A minibinder against a Bacteroidota acyl-CoA thioesterase

The starting design is a 63-residue minibinder that lays two helices and a strand against its target, an acyl-CoA thioesterase from Bacteroidota. Every structure and binding effect described here is a computed prediction, not a measurement.

Target sequence: MMEEKINQSEVRQFRTVFPGTINSNGSLFGGLTMKWMDETAYISATRFSRRELFTIRVEKIRFLKTIRPDTFVELIAKVESEETYRINVKVEIFEEDRYSGNREKAVDGIFIFGCRDENSKLGKIAEKE

Starting binder: GLPGVKPPIIVIVPPKRKDPDVIDDNIEAREALGDPEPDQEYTFKSTSKAQKELDEADKEANQ

Backbone model:
Amino acid sequence: MMEEKINQSEVRQFRTVFPGTINSNGSLFGGLTMKWMDETAYISATRFSRRELFTIRVEKIRFLKTIRPDTFVELIAKVESEETYRINVKVEIFEEDRYSGNREKAVDGIFIFGCRDENSKLGKIAEKE
Amino acid sequence: GLPGVKPPIIVIVPPKRKDPDVIDDNIEAREALGDPEPDQEYTFKSTSKAQKELDEADKEANQ
Repeated sequence: MMEEKINQSEVRQFRTVFPGTINSNGSLFGGLTMKWMDETAYISATRFSRRELFTIRVEKIRFLKTIRPDTFVELIAKVESEETYRINVKVEIFEEDRYSGNREKAVDGIFIFGCRDENSKLGKIAEKE
Repeated sequence: GLPGVKPPIIVIVPPKRKDPDVIDDNIEAREALGDPEPDQEYTFKSTSKAQKELDEADKEANQ
């Protein structure tokens, strides 16, 4: 059932923001942030589809606040919808203050995955076997 | 933004690369944004064939 399949796609991943991940402005490198989101989203999309996927596009990503050193981050990915040629995965990052435990949403966006057909063109998601 | 007006989506497309990966291709572009405005939405694309195929597929689905 599609609703249950979507619910089972949720993936949560936790990371510590170490000094080596901080840019010169004292916040988490934005590129690394996107890379972590993509990895989490890939797991979500793969659990949903069981296809060999690749990331095509990152849509409507917002960098709501900077992620500071000495925090924890939780990445939450879940399939939002399936379309003919793509799987849309919603990804959120929550920053947690290491000492107070307060959480704030820091980043959100949609990660778009696709697969290849037998002719190496973009394949229909539902057509596998 | 303010009163009922949504800011436009800024679309980032990096220079063409041999084997494009949308995340890897956009690392430098993302860092160049620095600390972007909180209410600004961005879309990161690549110059890959898959990006073009998706654009065509979206047009077809919207017909």

The binder's second strand pairs with the edge of a target strand, with Y42 and F44 hydrogen bonding to the target backbone at V58, K60 and I61. On one side, the first helix brings R30 and E31 up to target G30 and G31. On the other, the second helix sets L54 against target I56 and L122, and its acidic residues meet target R57, R86 and R116. Each mutant is compared with the parent sequence, meaning the best design so far.

A57I, in the second helix, is predicted to leave binding about the same. The isoleucine rests on target Y85 as the alanine does, finding no new partner, and is not kept.

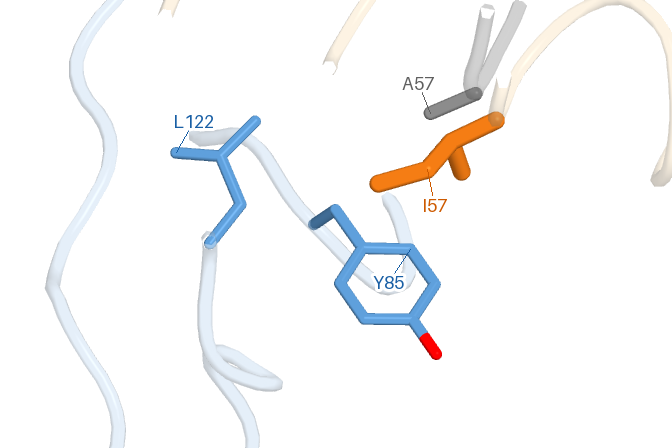
A57I beside target Y85 and L122, with the old side chain gray, the new one orange and target residues blue. Each close-up shows one of several predicted models, with close polar atoms joined by dashes; some don't hold up in repeat predictions, and the text doesn't count them.

D35H with Y42H is predicted to weaken binding greatly. In the parent, loop residue D35 only grazes the target, while Y42 pairs with its strand and leans on its F63. The mutant cannot be placed reliably, so there are no new contacts to read, and either histidine could be responsible.

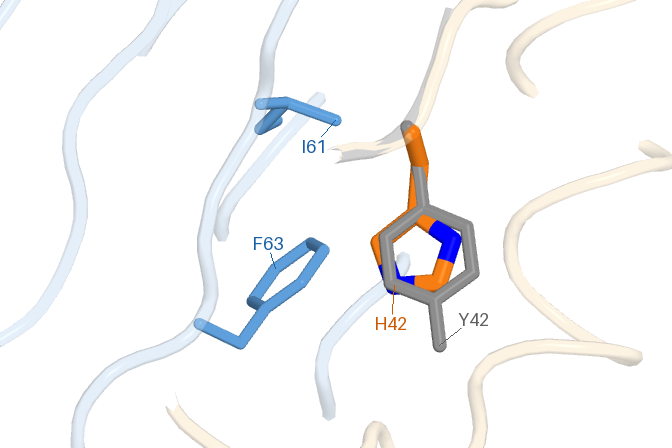
Y42H with target I61 and F63.

N26I, in the first helix, is predicted to strengthen binding. The asparagine merely brushes target M34, whereas the isoleucine settles against target R57 and V58. A nonpolar side chain probably suits the valine and the aliphatic stem of the arginine, and the gain comes even though binder D24 loses its salt bridge to target K35. This mutant becomes the parent sequence.

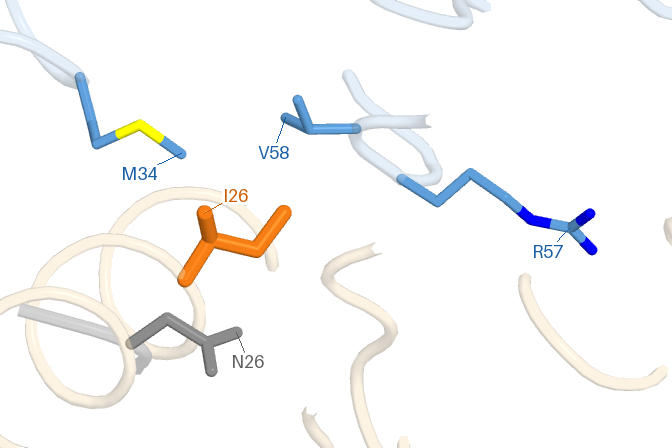
N26I among target M34, R57 and V58.

For the loop pair E37Q and Q40N, the prediction is much weaker binding. Position 37 loses a faint contact with target F63, and position 40 still skims target I61 and R62. Elsewhere, binder E31 loses its hydrogen bond to target G30, but such modest changes hardly explain the size of the drop.

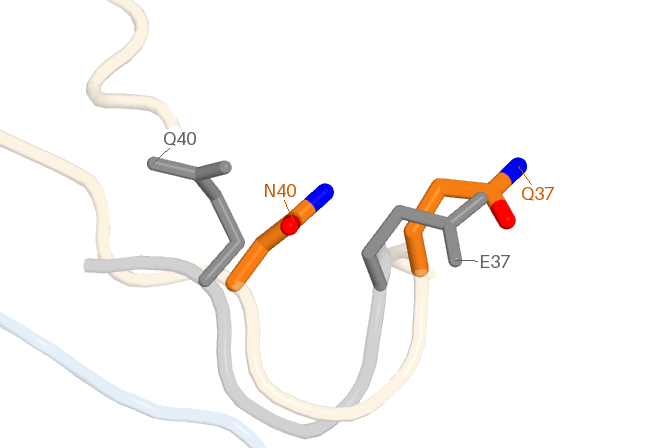
Q40N and E37Q, with no target residue close enough to draw.

R30H is predicted to weaken binding sharply. The arginine lies across target G30, G31, M34 and F63; the histidine misses G31, and neighboring binder E31 lets go of the G30 backbone. Glycines leave the main chain exposed, and arginine's long, flat-ended side chain may cover it better than a short ring.

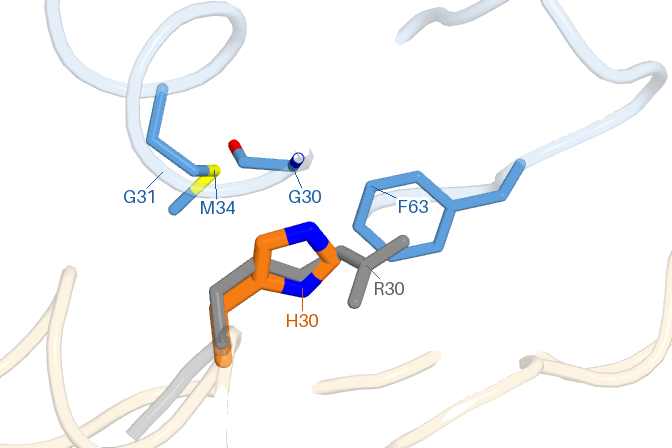
R30H against target G30, G31, M34 and F63.

Together, P14K and D21N are predicted to strengthen binding. Position 14 makes no lasting contact before or after. The aspartate at 21 makes none either, but the asparagine touches target F54 and hydrogen bonds to the backbone of target T55. Its binder neighbors join in, P20 meeting F54 and V22 pairing with the T55 backbone. A neutral amide may be easier to tuck in here than a carboxylate, though neither mutation is tested alone. Both enter the parent sequence.

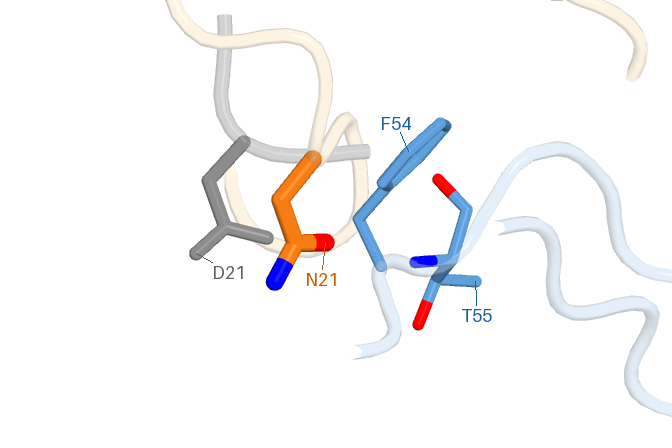
D21N near target F54 and T55, with the old binder laid onto the new pose.

Combining F44A and S46K is expected to weaken binding severely. The parent's F44 fills the space among target M34, V58 and I61, while S46 scarcely reaches target I56. No dependable model of the complex emerges. Removing the ring is the likelier cause, but the lysine may contribute.

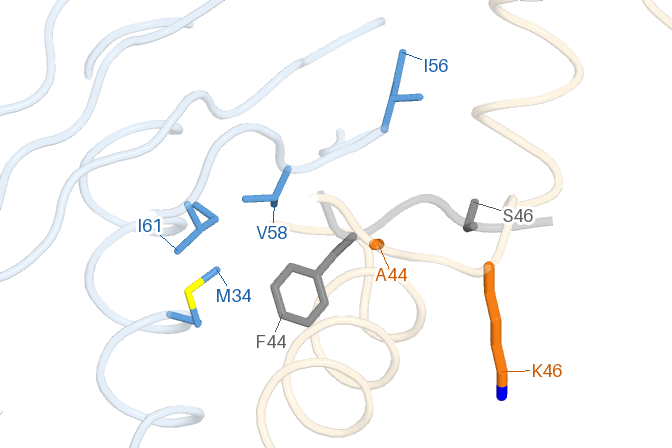
F44A and S46K with target M34, I56, V58 and I61.

I23R with L54G is predicted to weaken binding. The arginine gives up the isoleucine's contact with target T55 and forms salt bridges to target D38 and E39. The glycine abandons the leucine's contacts with target I56, Y85 and R86, and only grazes L122. The new charge pairs apparently cannot make up for the lost packing, and glycine may also loosen the helix.

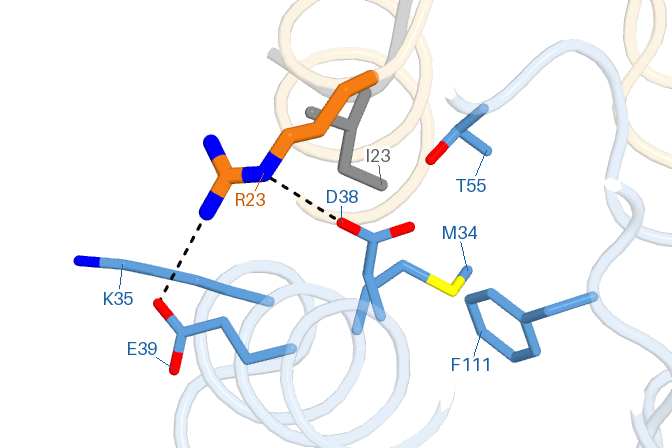
I23R near target M34, K35, D38, E39, T55 and F111.

With P38Y and Y42K, predicted binding weakens drastically. The parent's P38 lies against target L64, and its Y42 against target F63. The mutant's placement is too uncertain to show what replaces these contacts, or which mutation does the harm.

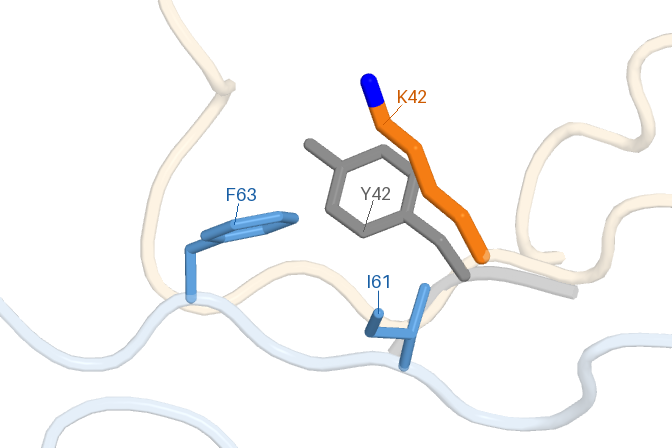
Y42K with target I61 and F63.

E31V is predicted to weaken binding. The glutamate sits against target F29 and hydrogen bonds to the backbone of G30 and G31; the valine only brushes target S27. A carboxylate suits the free amide groups at the start of that target helix, and valine cannot accept their hydrogen bonds.

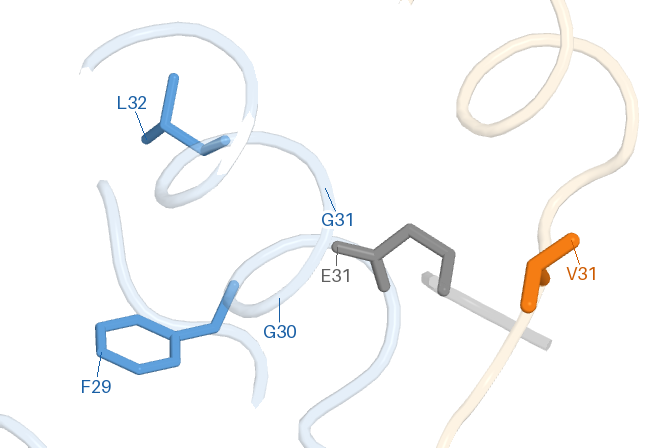
E31V beside target F29, G30, G31 and L32.

Weaker binding is predicted for V22I with R30H. The isoleucine preserves the valine's contacts with target T55 and I56. The histidine again misses target G31, and binder E31 again loses its bond to target G30, which points to position 30, although the penalty is smaller than for R30H alone in the earlier parent.

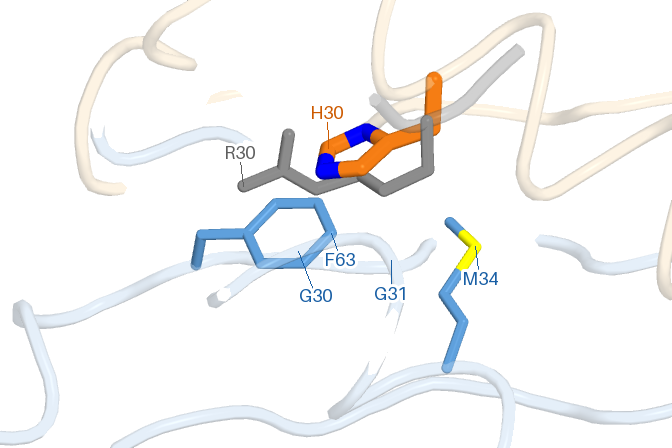
R30H with target G30, G31, M34 and F63.

V22Y plus Q40Y is predicted to weaken binding. Position 40 stays at the fringe of target I61 and R62, but the tyrosine at 22 loses both the backbone pairing with target T55 and the contact with I56. The ring may be too bulky for the loop to lie close.

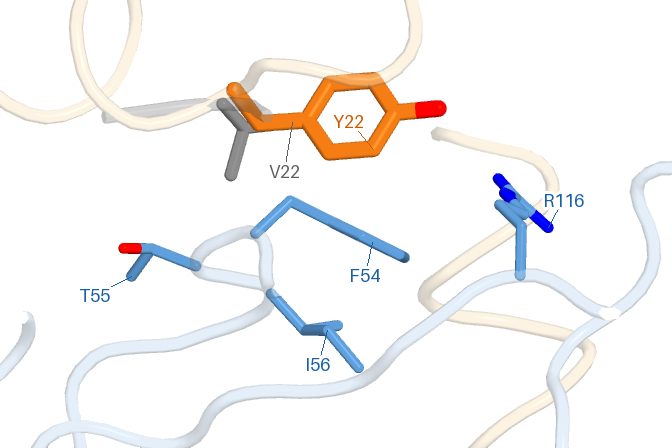
V22Y near target F54, T55, I56 and R116.

Y42L makes no appreciable difference to predicted binding, and the parent sequence stands. Leucine keeps the backbone bonds to target K60 and I61 and the contact with F63, so neither the ring nor its hydroxyl seems necessary.

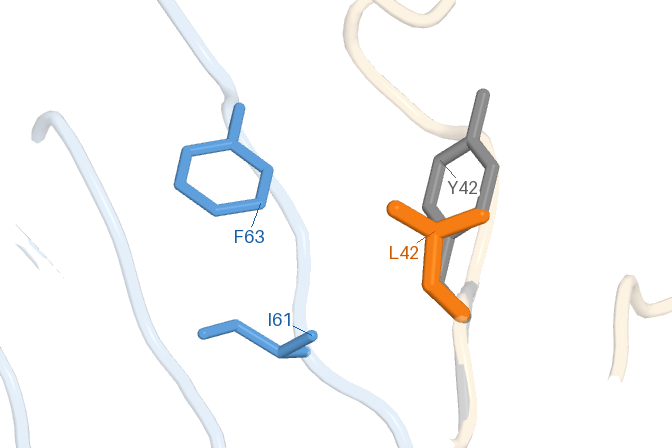
Y42L beside target I61 and F63.

F44I and L54M together are predicted to weaken binding. The isoleucine holds the backbone bond to target V58 but loses the ring's packing with M34, V58 and I61. The methionine keeps most of the leucine's partners, trading target Y85 for I112. That suggests the cost lies mainly at 44, where strand pairing alone may not suffice.

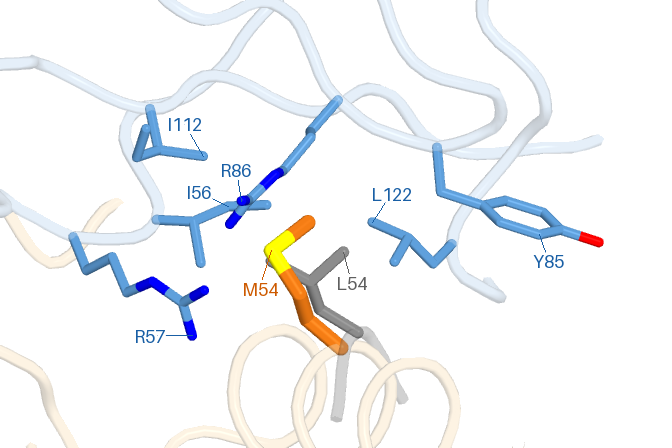
L54M among target I56, R57, Y85, R86, I112 and L122.

R30K with S46R is expected to weaken binding by a wide margin. Position 46 remains marginal to target I56. Lysine, like histidine, misses target G31, and binder E31 loses its hold on target F29 and G30. Positive charge alone seems no substitute for arginine's shape, though S46R may share the blame.

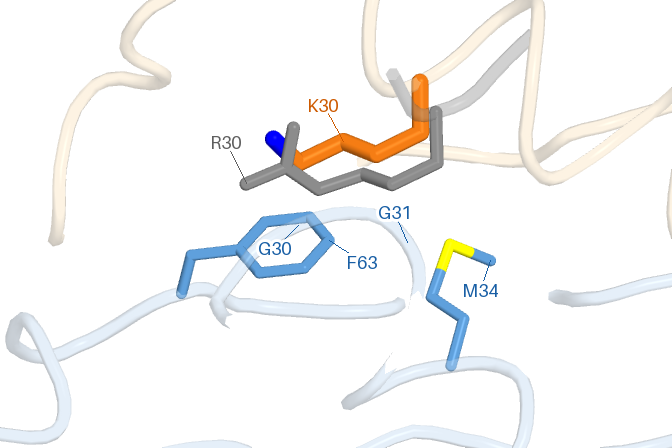
R30K against target G30, G31, M34 and F63.

V22F is predicted to weaken binding. The ring still touches target I56, but the backbone pairing with T55 goes, as do the contacts of binder P20 and N21 with target F54 and T55. Both aromatics tried here break a pairing that valine and isoleucine maintain, suggesting a need for a compact, branched side chain.

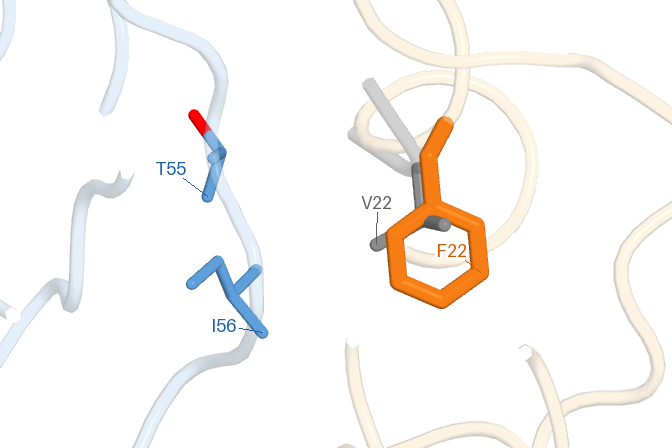
V22F beside target T55 and I56.

For P20Y with P36E, the model again predicts weaker binding. The tyrosine keeps the proline's contact with target F54, reaches R116 and hydrogen bonds to the S120 backbone, while the glutamate still touches target F63. The losses lie elsewhere, with binder T43 and Q51 leaving target R57 and F44 leaving target V58. Perhaps the prolines help shape their loops; the local contacts do not explain the result.

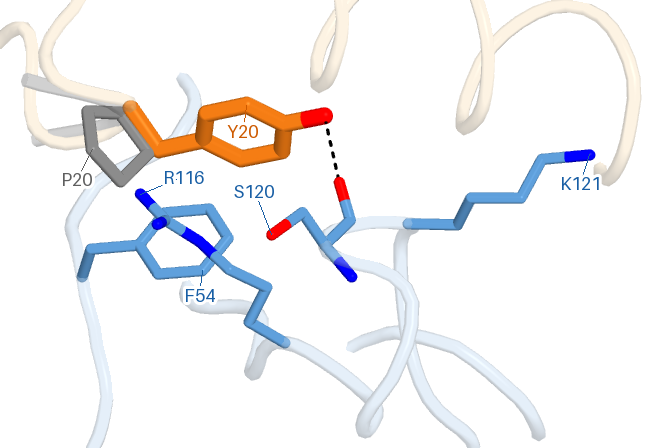
P20Y with target F54, R116, S120 and K121.

I10T paired with P38I is predicted to strengthen binding. Position 10 has no persistent target contact in either form. The isoleucine at 38 extends the proline's contact with target L64 to K65, while binder D39 gains backbone pairing with target F63 and binder D35 hydrogen bonds to target N23. Binder Y42 leaves F63 and F44 eases off target V58, but the loop seems to fit better overall. I10T's share is unknown, and both mutations join the parent sequence.

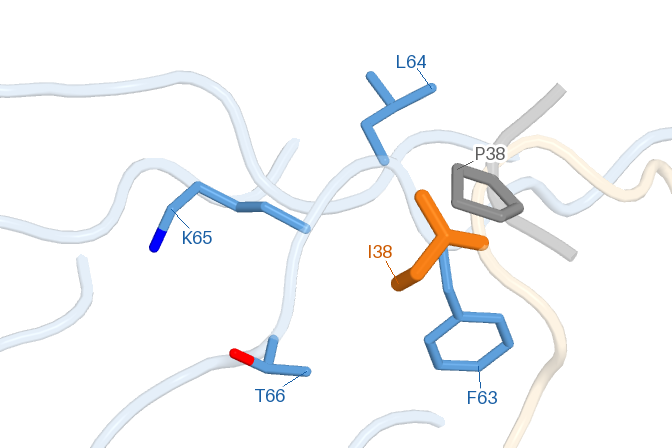
P38I along target F63, L64, K65 and T66.

Q40G is predicted to weaken binding. Glutamine and glycine alike only skim target I61, R62 and F63, yet binder R30 slips off target G31, and binder E31 off target F29 and G30. A more flexible loop might unsettle the preceding helix.

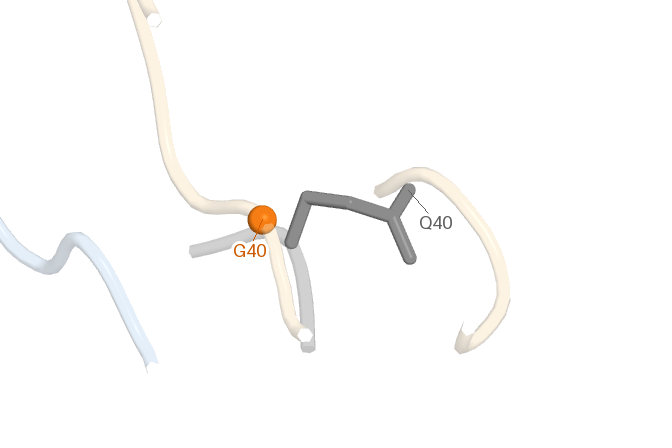
Q40G, with no target residue near enough to show.

The best design therefore carries I10T, P14K, D21N, N26I and P38I. It is predicted to bind far more strongly than the starting design, with a confidently modelled interface.

Final binder: GLPGVKPPITVIVKPKRKDPNVIDDIIEAREALGDPEIDQEYTFKSTSKAQKELDEADKEANQ

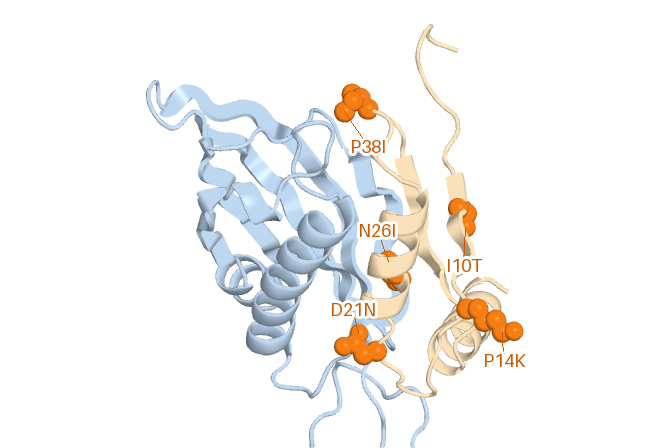
The final complex, with the target pale blue, the binder pale orange and side chains that differ from the start as orange spheres.

The predictions favor a binder that pairs with the target's exposed strand backbone, at V58 to F63 and at T55, and packs nonpolar side chains around it. On the binder, that means phenylalanine at 44 against target M34 and I61, isoleucine at 26 against target R57 and V58, and a compact branched residue at 22. Position 42 accepts tyrosine or leucine. Arginine at 30 and glutamate at 31 suit the target's G30 and G31. Less certainly, since they are only changed in pairs, the models favor asparagine at 21, isoleucine at 38 and leucine at 54. The second helix's salt bridges to target R57, R86 and R116 persist but are untested. The predictions argue against aromatics at 22, smaller residues at 44, replacing R30 or E31, and glycine at 40, where even a residue at the rim of the interface appears to matter.